This site poses a problem of mixed chemistry: aromatic rings and methionines lie among acidic and small polar side chains, many of them on loops. A binder has to cover the greasy surface without burying polar groups that have no partner. The target is a Clostridia protein containing a transcription elongation factor GreA/GreB C-terminal domain, and the binder is a nanobody.

Target sequence: MSRAAVSKRIYEMLIKHLTSIKEEKLNVIEKYYPVWTNERSDFQELMDSYIKSIENTIYNEIEVDDNASDACPFVIIGSQVMLKDSYTNKSEEVKIVSPFTEEMSFNVDSASYLSPMGRAFLLKKIEDDIKVETPMGIFQYIIESIEIPPDMF

Starting nanobody: EVQLVESGGGLVQAGGSLRLSCAASGFTLSNYNAYWYRQAPGKEREWVAAINEFGVTSYADSVKGRFTISRDNSKNTVYLQMNSLKPEDTAVYYCNVKPPDYLSSKHQYWGQGTQVTVSS

Predicted structure:
């Protein structure tokens, strides 16, 4: 398979992110899911799949290229995402956030990574067409851009 | 019908305390993130405090250590305990709730506001 090019800065950010999210998984299980429940199992499956995908990306799917931009090519936890509603063509901005940590600000539009929207956007790429099924209906979006907040570097 | 109703505002001397309540009816508050905002005359509305469905809290710098947000899901109510009040805390305080996965006003609710006046 061909490998996507990323900057050294993005590569190092992904390594740091992987460490941070592995720590979050363990801390969240200990604090919020101390006994076996369906909710704990769902959380573990989500995080294990996400971690495995990030590991696969870091070790098998990307290469460091000094000429590549500092853009992360896919959505991760913490990403600021510009998306276009496929039916209305209106653009909106969302941050994918952890529901277990104090956020930088609760007054920005965000989606918890446990929510249907957060789950649907993780690991998606620019121009992906994403269908989100929620209790409120079915929404369809195209990712226009992905930004990584400075504090994740 | 869906409503958020704030109560507990009033006039208090500087250094005093008030406890605001935000009671929800017509929906279950436990699945929502809850927020307190305030708006002083002639100023823009500003965020004060937030609490999510897991009980994680966050505060504006101007109120940290003085204000405490909490929730009681059995009473379908969110609270703001305000201690060590200052004249600059004078404002209309608003309760706001949003689902965890919504980016916009489509599925959020606002209360009518309750006046807090802190005299020197």
């Amino acid at each position: 398979m061909s490998r996507a090019a990323v900057s050294k800065r993005i590569y190092e950010m992904l390594i740091k992110h992987l460490t941070s999210i592995k720590e979050e998984k363990l801390n969240v299980i200990e604090k919020y899911y101390p006994v076996w429940t369906n909710e704990r199992s769902d959380f573990q499956e989500l995080m294990d799949s996400y971690i495995k995908s990030i590991e696969n990306t870091i070790y098998n799917e990307i290469e460091v290229d000094d000429n590549a931009s500092d853009a992360c090519p896919f959505v991760i936890i913490g990403s600021q995402v510009m998306l276009k509603d496929s039916y209305t063509n209106k653009s909106e901005e969302v941050k994918i956030v952890s529901p277990f940590t104090e956020e930088m600000s609760f007054n920005v539009d965000s989606a918890s990574y446990l929510s249907p929207m957060g789950r649907a956007f993780l690991l998606k790429k620019i121009e992906d067409d994403i269908k989100v099924e929620t209790p409120m209906g079915i929404f369809q979006y195209i990712i226009e851009s992905i930004e990584i907040p400075p504090d994740m570097f | 019908e869906v409503q958020l109703v704030e109560s507990g505002g009033g006039l208090v001397q500087a250094g005093g305390s008030l406890r605001l309540s935000c009671a929800a009816s017509g929906f279950t508050l436990s699945n929502y993130n809850a927020y307190w905002y305030r708006q002083a005359p002639g100023k823009e509305r500003e965020w004060v405090a937030a609490i999510n469905e897991f009980g994680v809290t966050s505060y504006a710098d101007s109120v940290k250590g003085r204000f405490t947000i909490s929730r009681d899901n059995s009473k379908n109510t969110v609270y703001l305990q305000m201690n060590s009040l200052k004249p600059e805390d004078t404002a209309v305080y608003y309760c706001n709730v949003k689902p965890p996965d919504y980016l916009s006003s489509k599925h959020q609710y606002w209360g009518q506001g309750t006046q807090v006046t802190v005299s020197s």

Every structure and binding outcome here is predicted, not measured. Numbering runs sequentially along each chain and follows no antibody scheme. Each candidate is built on and compared with the incumbent, the best design so far.

## Candidate 1: positions 35, 54 and 101

Here is what Tyr35→Asp, Phe54→Leu and Asp101→Glu do to this binder: they lower its predicted affinity. In CDR2, the smaller Leu54 keeps target Pro99 and Phe100 but loses target Tyr32 and Leu114. In CDR1, Asp35 puts a charge against target Phe106, while Glu101 in CDR3 adds contact with target Thr134. Losing two aromatic rings may be the cost, though no substitution is tested alone. The starting design stays.

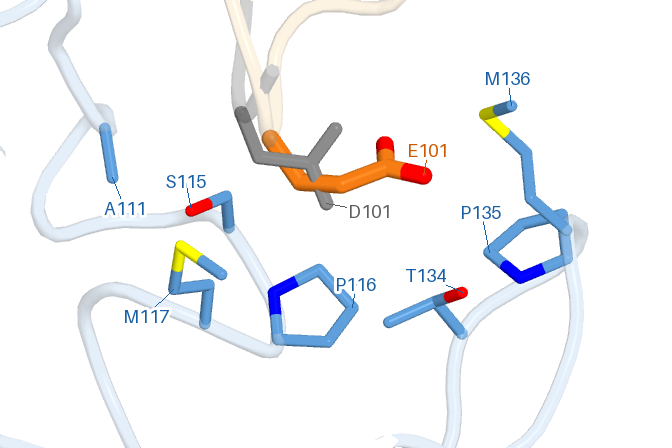
Asp101→Glu, with the old side chain gray, the new one orange, and target residues including Ser115, Met117 and Thr134 blue. Dashes in these pictures mark polar contacts in a single prediction; the description keeps to bonds found in a majority of the models.

## Candidate 2: positions 50, 102 and 103

Modeling suggests that, with Ala50→Asp, Tyr102→Glu and Leu103→Phe, the binder loses much of its affinity. No reliable complex emerges. In the incumbent, binder Ala50 rests against target Phe106, and binder Leu103 against target Val94, Asp109 and Met117. A carboxylate beside that ring or extra bulk at position 103 could be responsible.

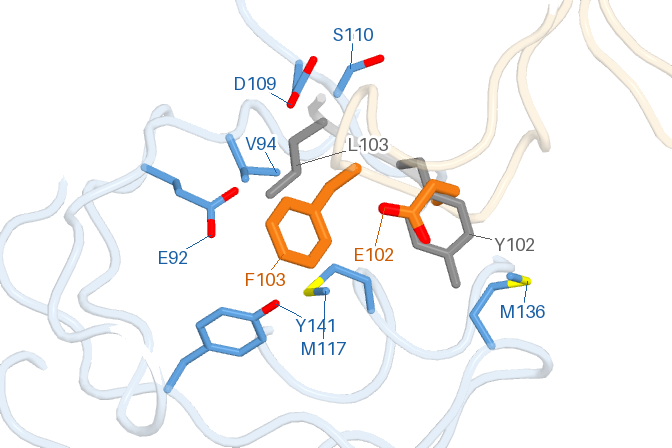
Leu103→Phe and Tyr102→Glu, with target Glu92, Val94, Asp109 and Met117.

## Candidate 3: positions 54, 55 and 58

The variant with Phe54→Trp, Gly55→Arg and Ser58→Gly looks like a better binder than the incumbent in the model, and replaces it. Binder Trp54 keeps target Tyr32, Pro99, Phe100 and Leu114, while Arg55 finds no lasting partner. Binder position 58 gives up target Phe106, and target Met104 now meets binder Asn33, Tyr35 and Ala50. Removing the serine side chain may make room for that methionine, but the three effects cannot be separated here.

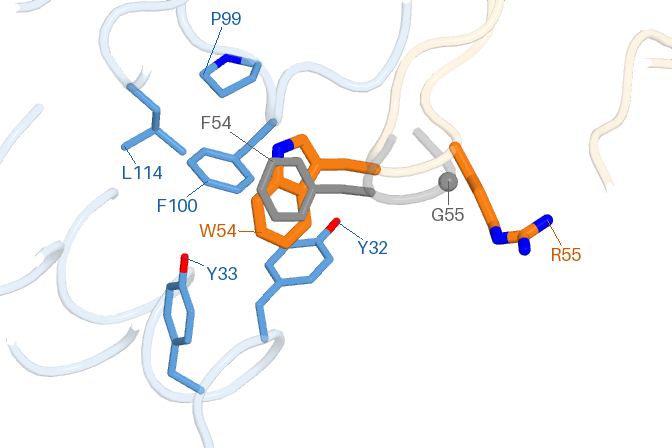
Phe54→Trp and Gly55→Arg, with target Tyr32, Pro99, Phe100 and Leu114.

## Candidate 4: positions 56, 101 and 104

Val56→Ile, Asp101→Ser and Ser104→Asn leave the nanobody a weaker predicted binder. It shifts on the target, and its Ile56 trades target Phe100 for Pro99, Glu103 and Met104. Binder Ser101 hydrogen-bonds to target Asp109, and binder Asn104 to target Asp85 and Lys90. These bonds apparently fail to repay the losses in CDR2, where Asn52 no longer bonds to the target backbone and Trp54 leaves target Tyr32 and Pro99.

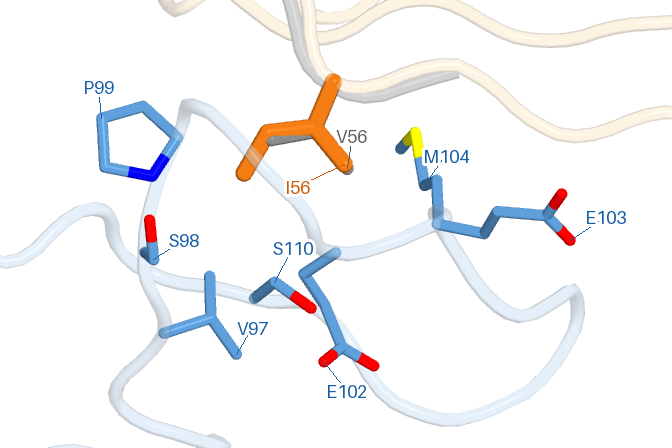
Val56→Ile, with the old binder laid onto the new pose beside target Pro99, Glu103 and Met104.

## Candidate 5: position 56

All told, the Val56→His variant is predicted to bind more weakly. The histidine keeps target Phe100, adds target Thr101 and hydrogen-bonds to the backbone of target Glu102. Binder Tyr35, however, loses target Met104. The larger, polar ring may disturb this target loop, although the contacts alone do not settle the cause.

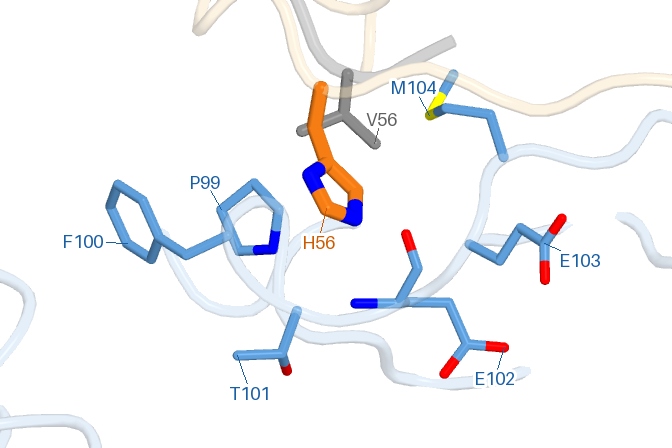
Val56→His, with target Phe100, Thr101, Glu102 and Met104.

## Candidate 6: positions 58, 104 and 106

Together, Gly58→Met, Ser104→Gly and Lys106→Asp sharply lower predicted affinity. Binder Met58 reaches target Glu102 and Phe106, the pose moves, and binder Asn33 and Tyr35 both lose target Met104. Neither substituted CDR3 position holds the target before or after. Bulk at position 58 is therefore the likeliest cause, though altered CDR3 flexibility or charge may contribute.

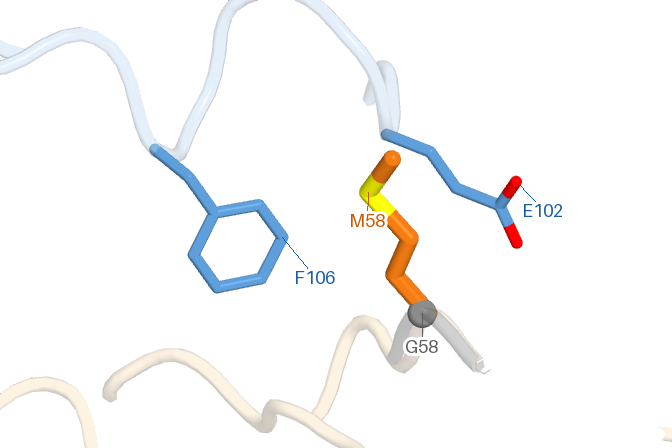
Gly58→Met, with the old binder laid onto the new pose beside target Glu102 and Phe106.

## Candidate 7: position 57

Modeling suggests that, upon Thr57→Asp, the binder loses a great deal of affinity. Binder Thr57 forms a main-chain hydrogen bond with the backbone of target Met104, and the variant cannot be placed with confidence. Aspartate could in principle make the same bond, so the trouble may be its charge near an acidic loop or its lower preference for an extended backbone.

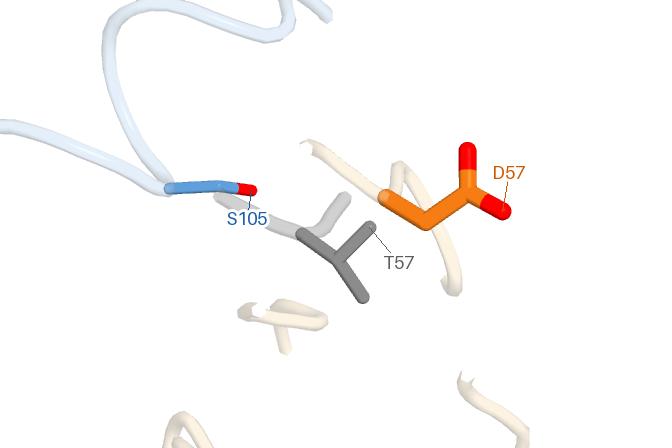
Thr57→Asp, with target Ser105.

## Candidate 8: position 104

The Ser104→Phe variant looks like a better binder than the incumbent by prediction, and is carried forward. Where the serine has no stable partner, the ring lies against target Pro116, Thr134 and Met136, plausibly covering nonpolar surface that was going unused. Binder Tyr102 also gains a backbone hydrogen bond with target Ser110. These gains appear to outweigh a lost salt bridge between binder Lys64 and target Glu103.

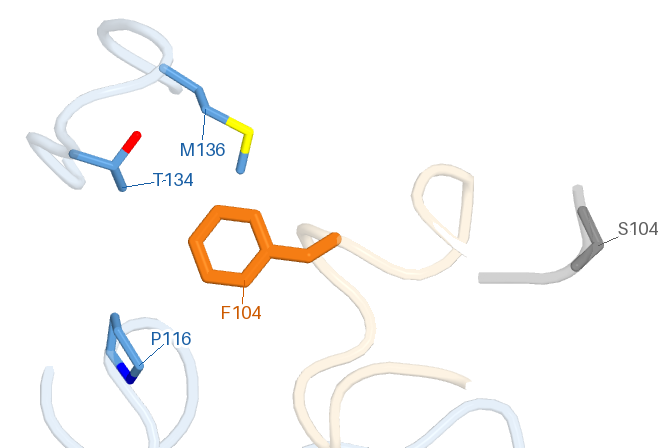
Ser104→Phe, with the old binder laid onto the new pose beside target Pro116, Thr134 and Met136.

## Candidate 9: positions 56, 57 and 101

Val56→Ala, Thr57→Val and Asp101→Ser leave a far weaker binder in the model, with no dependable docking arrangement. Three interactions are at stake: binder Val56 against target Phe100, the backbone bond from binder Thr57 to target Met104, and the hydrogen bonds from binder Asp101 to target Ser115 and Met117. This candidate cannot show which matters most.

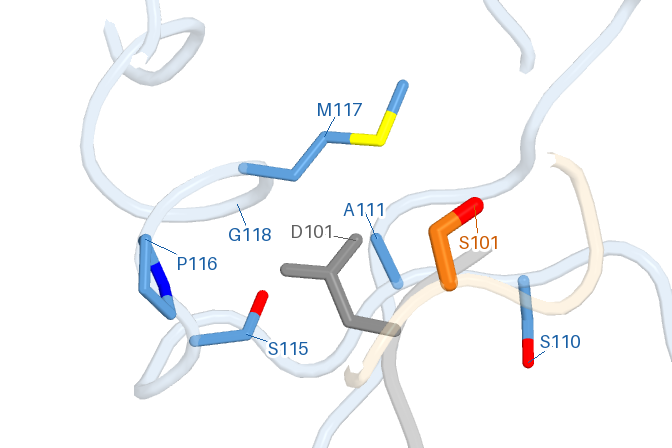
Asp101→Ser, with target Ser115, Pro116, Met117 and Gly118.

## Candidate 10: position 101

All told, the variant with Asp101→Ser alone is expected to bind far more weakly. It too lacks a trustworthy pose, so this substitution suffices to account for the previous result. Binder Asp101 bonds to target Ser115 and to the backbone of target Met117, at the start of a helix. Exposed backbone amides there typically welcome a carboxylate, and serine probably lacks both the reach and the charge.

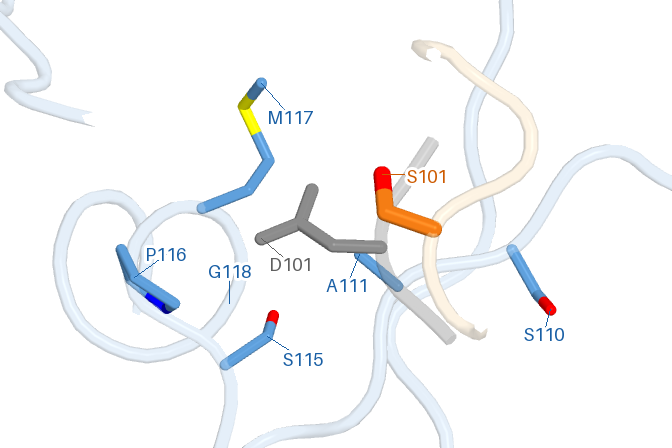
Asp101→Ser, with target Ser110, Ala111, Ser115 and Met117.

## Candidate 11: positions 52, 101 and 102

Here is what Asn52→Lys, Asp101→Leu and Tyr102→Gln do: they cut predicted affinity steeply, leaving no credible complex. All three original side chains make hydrogen bonds, respectively to the backbone of target Pro99, to target Ser115 and Met117, and to target Glu92. Leucine cannot replace the aspartate's bonds, which may be explanation enough, so little follows about the other two positions.

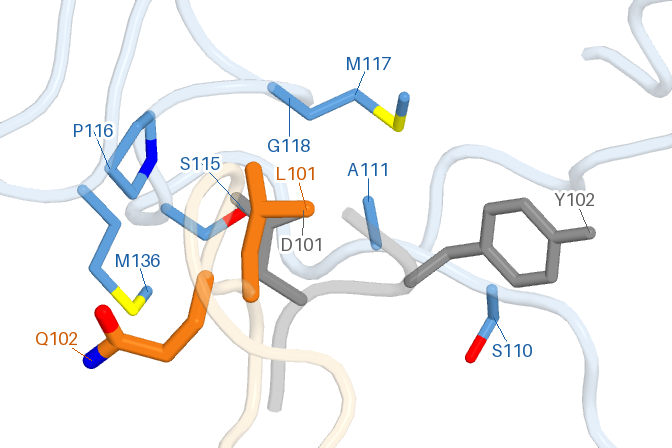
Asp101→Leu and Tyr102→Gln, with the variant laid onto the earlier design's pose beside target Ser110, Ser115 and Met117.

## Candidate 12: positions 100, 102 and 104

Modeling suggests that Pro100→Ile, Tyr102→Asn and Phe104→Leu cost the binder much of its affinity. Binder Ile100 touches target Ser115 but lacks the proline's backbone bond to target Ser112. Binder Asn102 bonds to target Val108 and Ser110, giving up the tyrosine's spread over target Glu92, Val94, Asp109 and Met117. Binder Leu104 keeps target Met136 but exchanges target Pro116 and Thr134 for Met117 and Phe139. CDR3 probably suffers from the combined loss of rigidity and aromatic surface.

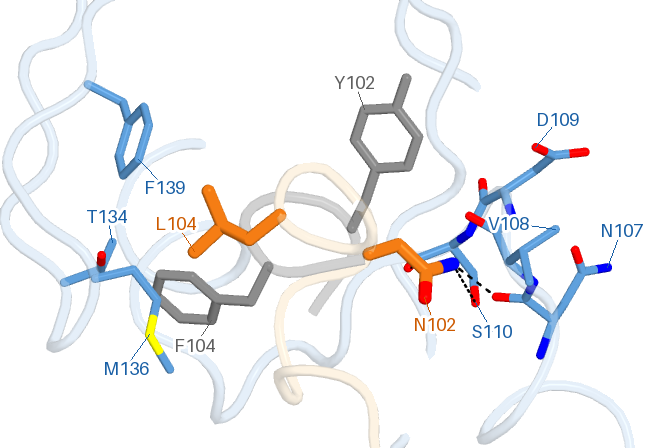
Tyr102→Asn and Phe104→Leu, with target Val108, Ser110, Met136 and Phe139.

## Candidate 13: position 58

The Gly58→Ser variant looks like a far worse binder than the incumbent in the prediction. The restored serine touches target Phe106 again, but target Met104 loses both its contact with binder Tyr35 and its backbone bond with binder Thr57. Binder Trp47 also leaves target Ser105. This reversion isolates one substitution from candidate 3 and suggests that even a small side chain here keeps the target loop from seating.

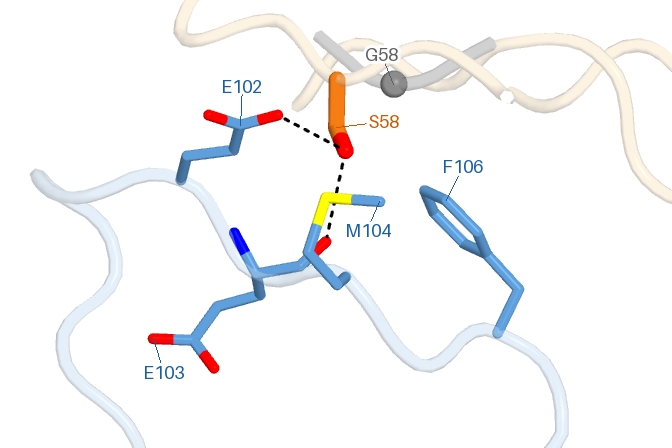
Gly58→Ser, with target Glu102, Glu103, Met104 and Phe106.

## Candidate 14: position 103

Leu103→Val leaves the nanobody a weaker predicted binder. In the incumbent, the leucine now occupies a hydrophobic pocket formed by target Met117, Val132, Phe139 and Tyr141. Valine, one carbon smaller, no longer reaches target Val132 and probably leaves the pocket underfilled.

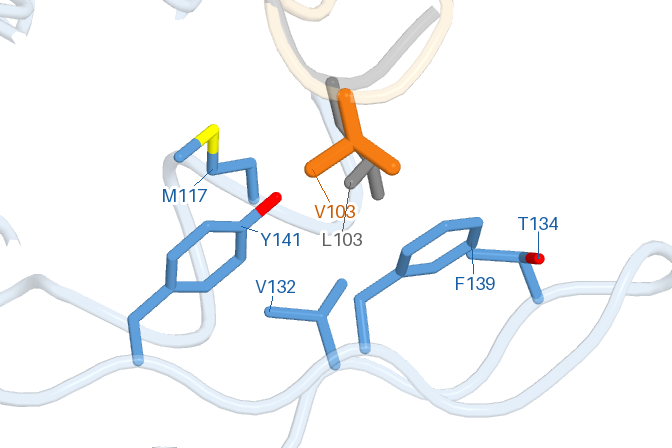
Leu103→Val, with target Met117, Val132, Phe139 and Tyr141.

## Candidate 15: positions 57, 58 and 103

All told, the variant with Thr57→Gly, Gly58→Asp and Leu103→Phe is computed to bind far more weakly. Its placement is too uncertain to reveal new contacts. Glycine may loosen the strand that pairs with target Met104, aspartate may crowd the same target loop, and phenylalanine may overfill the leucine's pocket. Any of these could contribute.

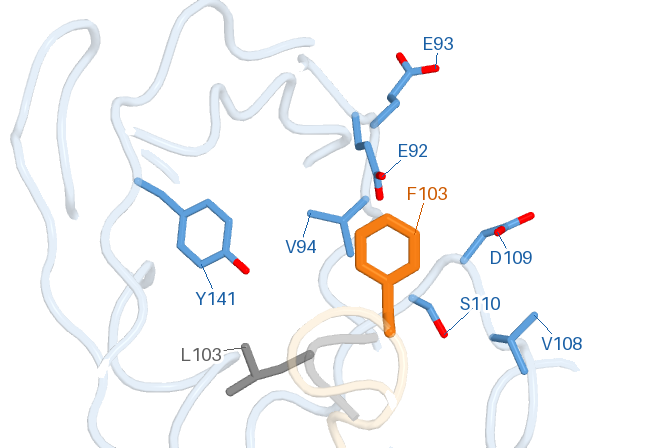
Leu103→Phe, with target Glu92, Val94, Asp109 and Tyr141.

## Candidate 16: position 56

Here is what Val56→Ala does to this binder: it keeps predicted affinity about the same. Alanine loses target Phe100 and only grazes target Pro99 and Met104. Elsewhere, binder Tyr35 trades target Met104 for Phe106, and binder Lys98 and Gln108 gain hydrogen bonds to target Val108 and Asn107, respectively. These changes may offset one another. The incumbent stays, with its valine.

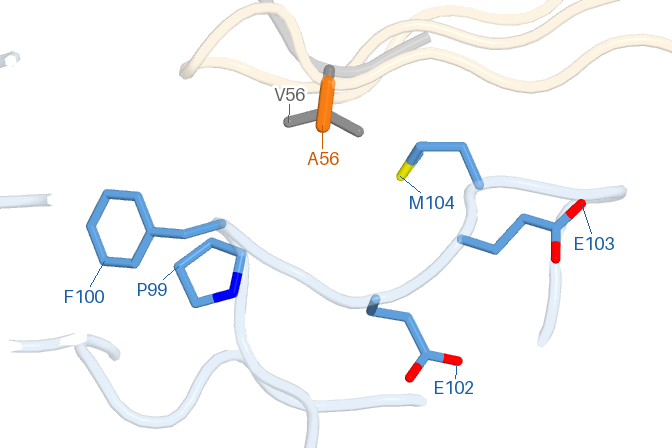
Val56→Ala, with target Pro99, Phe100 and Met104.

## Candidate 17: position 103

Modeling suggests that, upon Leu103→Ile, the binder gains affinity, and the substitution is kept. Isoleucine retains target Met117, Val132, Phe139 and Tyr141 and adds target Thr134. Binder Tyr35 also picks up target Phe106, and binder Gln108 bonds to target Asn107. Since the two side chains are the same size, the benefit probably comes from shape, with branching nearer the backbone suiting this pocket.

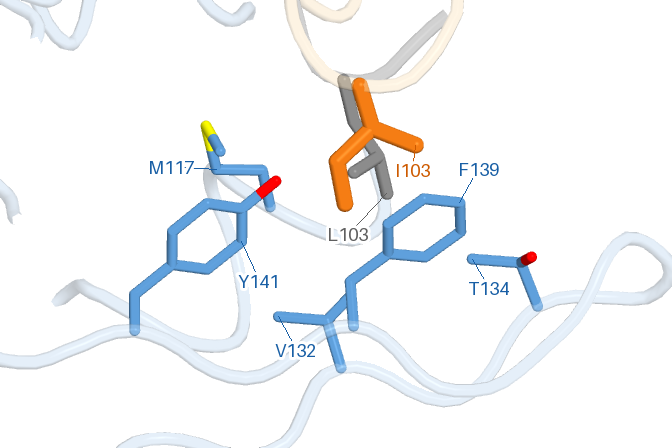
Leu103→Ile, with target Met117, Val132, Thr134, Phe139 and Tyr141.

## What the predictions favor

The best design overall carries Phe54→Trp, Gly55→Arg, Ser58→Gly, Leu103→Ile and Ser104→Phe. It is predicted to bind far better than the starting nanobody, and its interface is modeled with confidence.

Final nanobody: EVQLVESGGGLVQAGGSLRLSCAASGFTLSNYNAYWYRQAPGKEREWVAAINEWRVTGYADSVKGRFTISRDNSKNTVYLQMNSLKPEDTAVYYCNVKPPDYIFSKHQYWGQGTQVTVSS

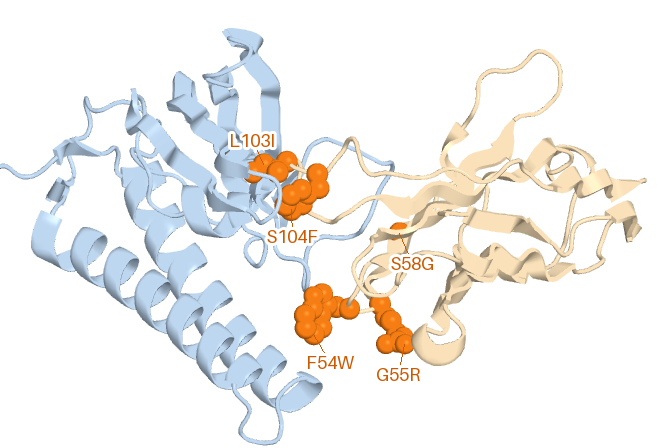
The whole final complex, with the target pale blue, the binder pale orange and the side chains that differ from the start as orange spheres.

In CDR3, the predictions favor a polar anchor followed by nonpolar bulk. Binder Asp101 bonds at the start of a target helix, Ile103 fills the pocket lined by target Val132 and Phe139, and Phe104 covers target Pro116 and Met136. Binder Pro100 and Tyr102 pair with the target backbone, though neither is tested alone.

In CDR2, they favor room for the loop around target Met104: glycine at binder position 58, with Thr57 supplying a backbone bond and binder Asn33, Tyr35, Trp47 and Ala50 surrounding the methionine. Binder Asn52 bonds to target Pro99, and an aromatic ring at position 54 spans target Tyr32 and Phe100, although neither Trp54 nor Arg55 has a demonstrated benefit of its own. Binder position 56 accepts valine or alanine.

The predictions disfavor a side chain at binder position 58, aspartate at 57, histidine at 56, loss of the aspartate at 101 and a shorter side chain at 103. Several weaker candidates gain hydrogen bonds, so the models favor preserving the fit around target Met104 and Met117 over adding polar contacts at its expense.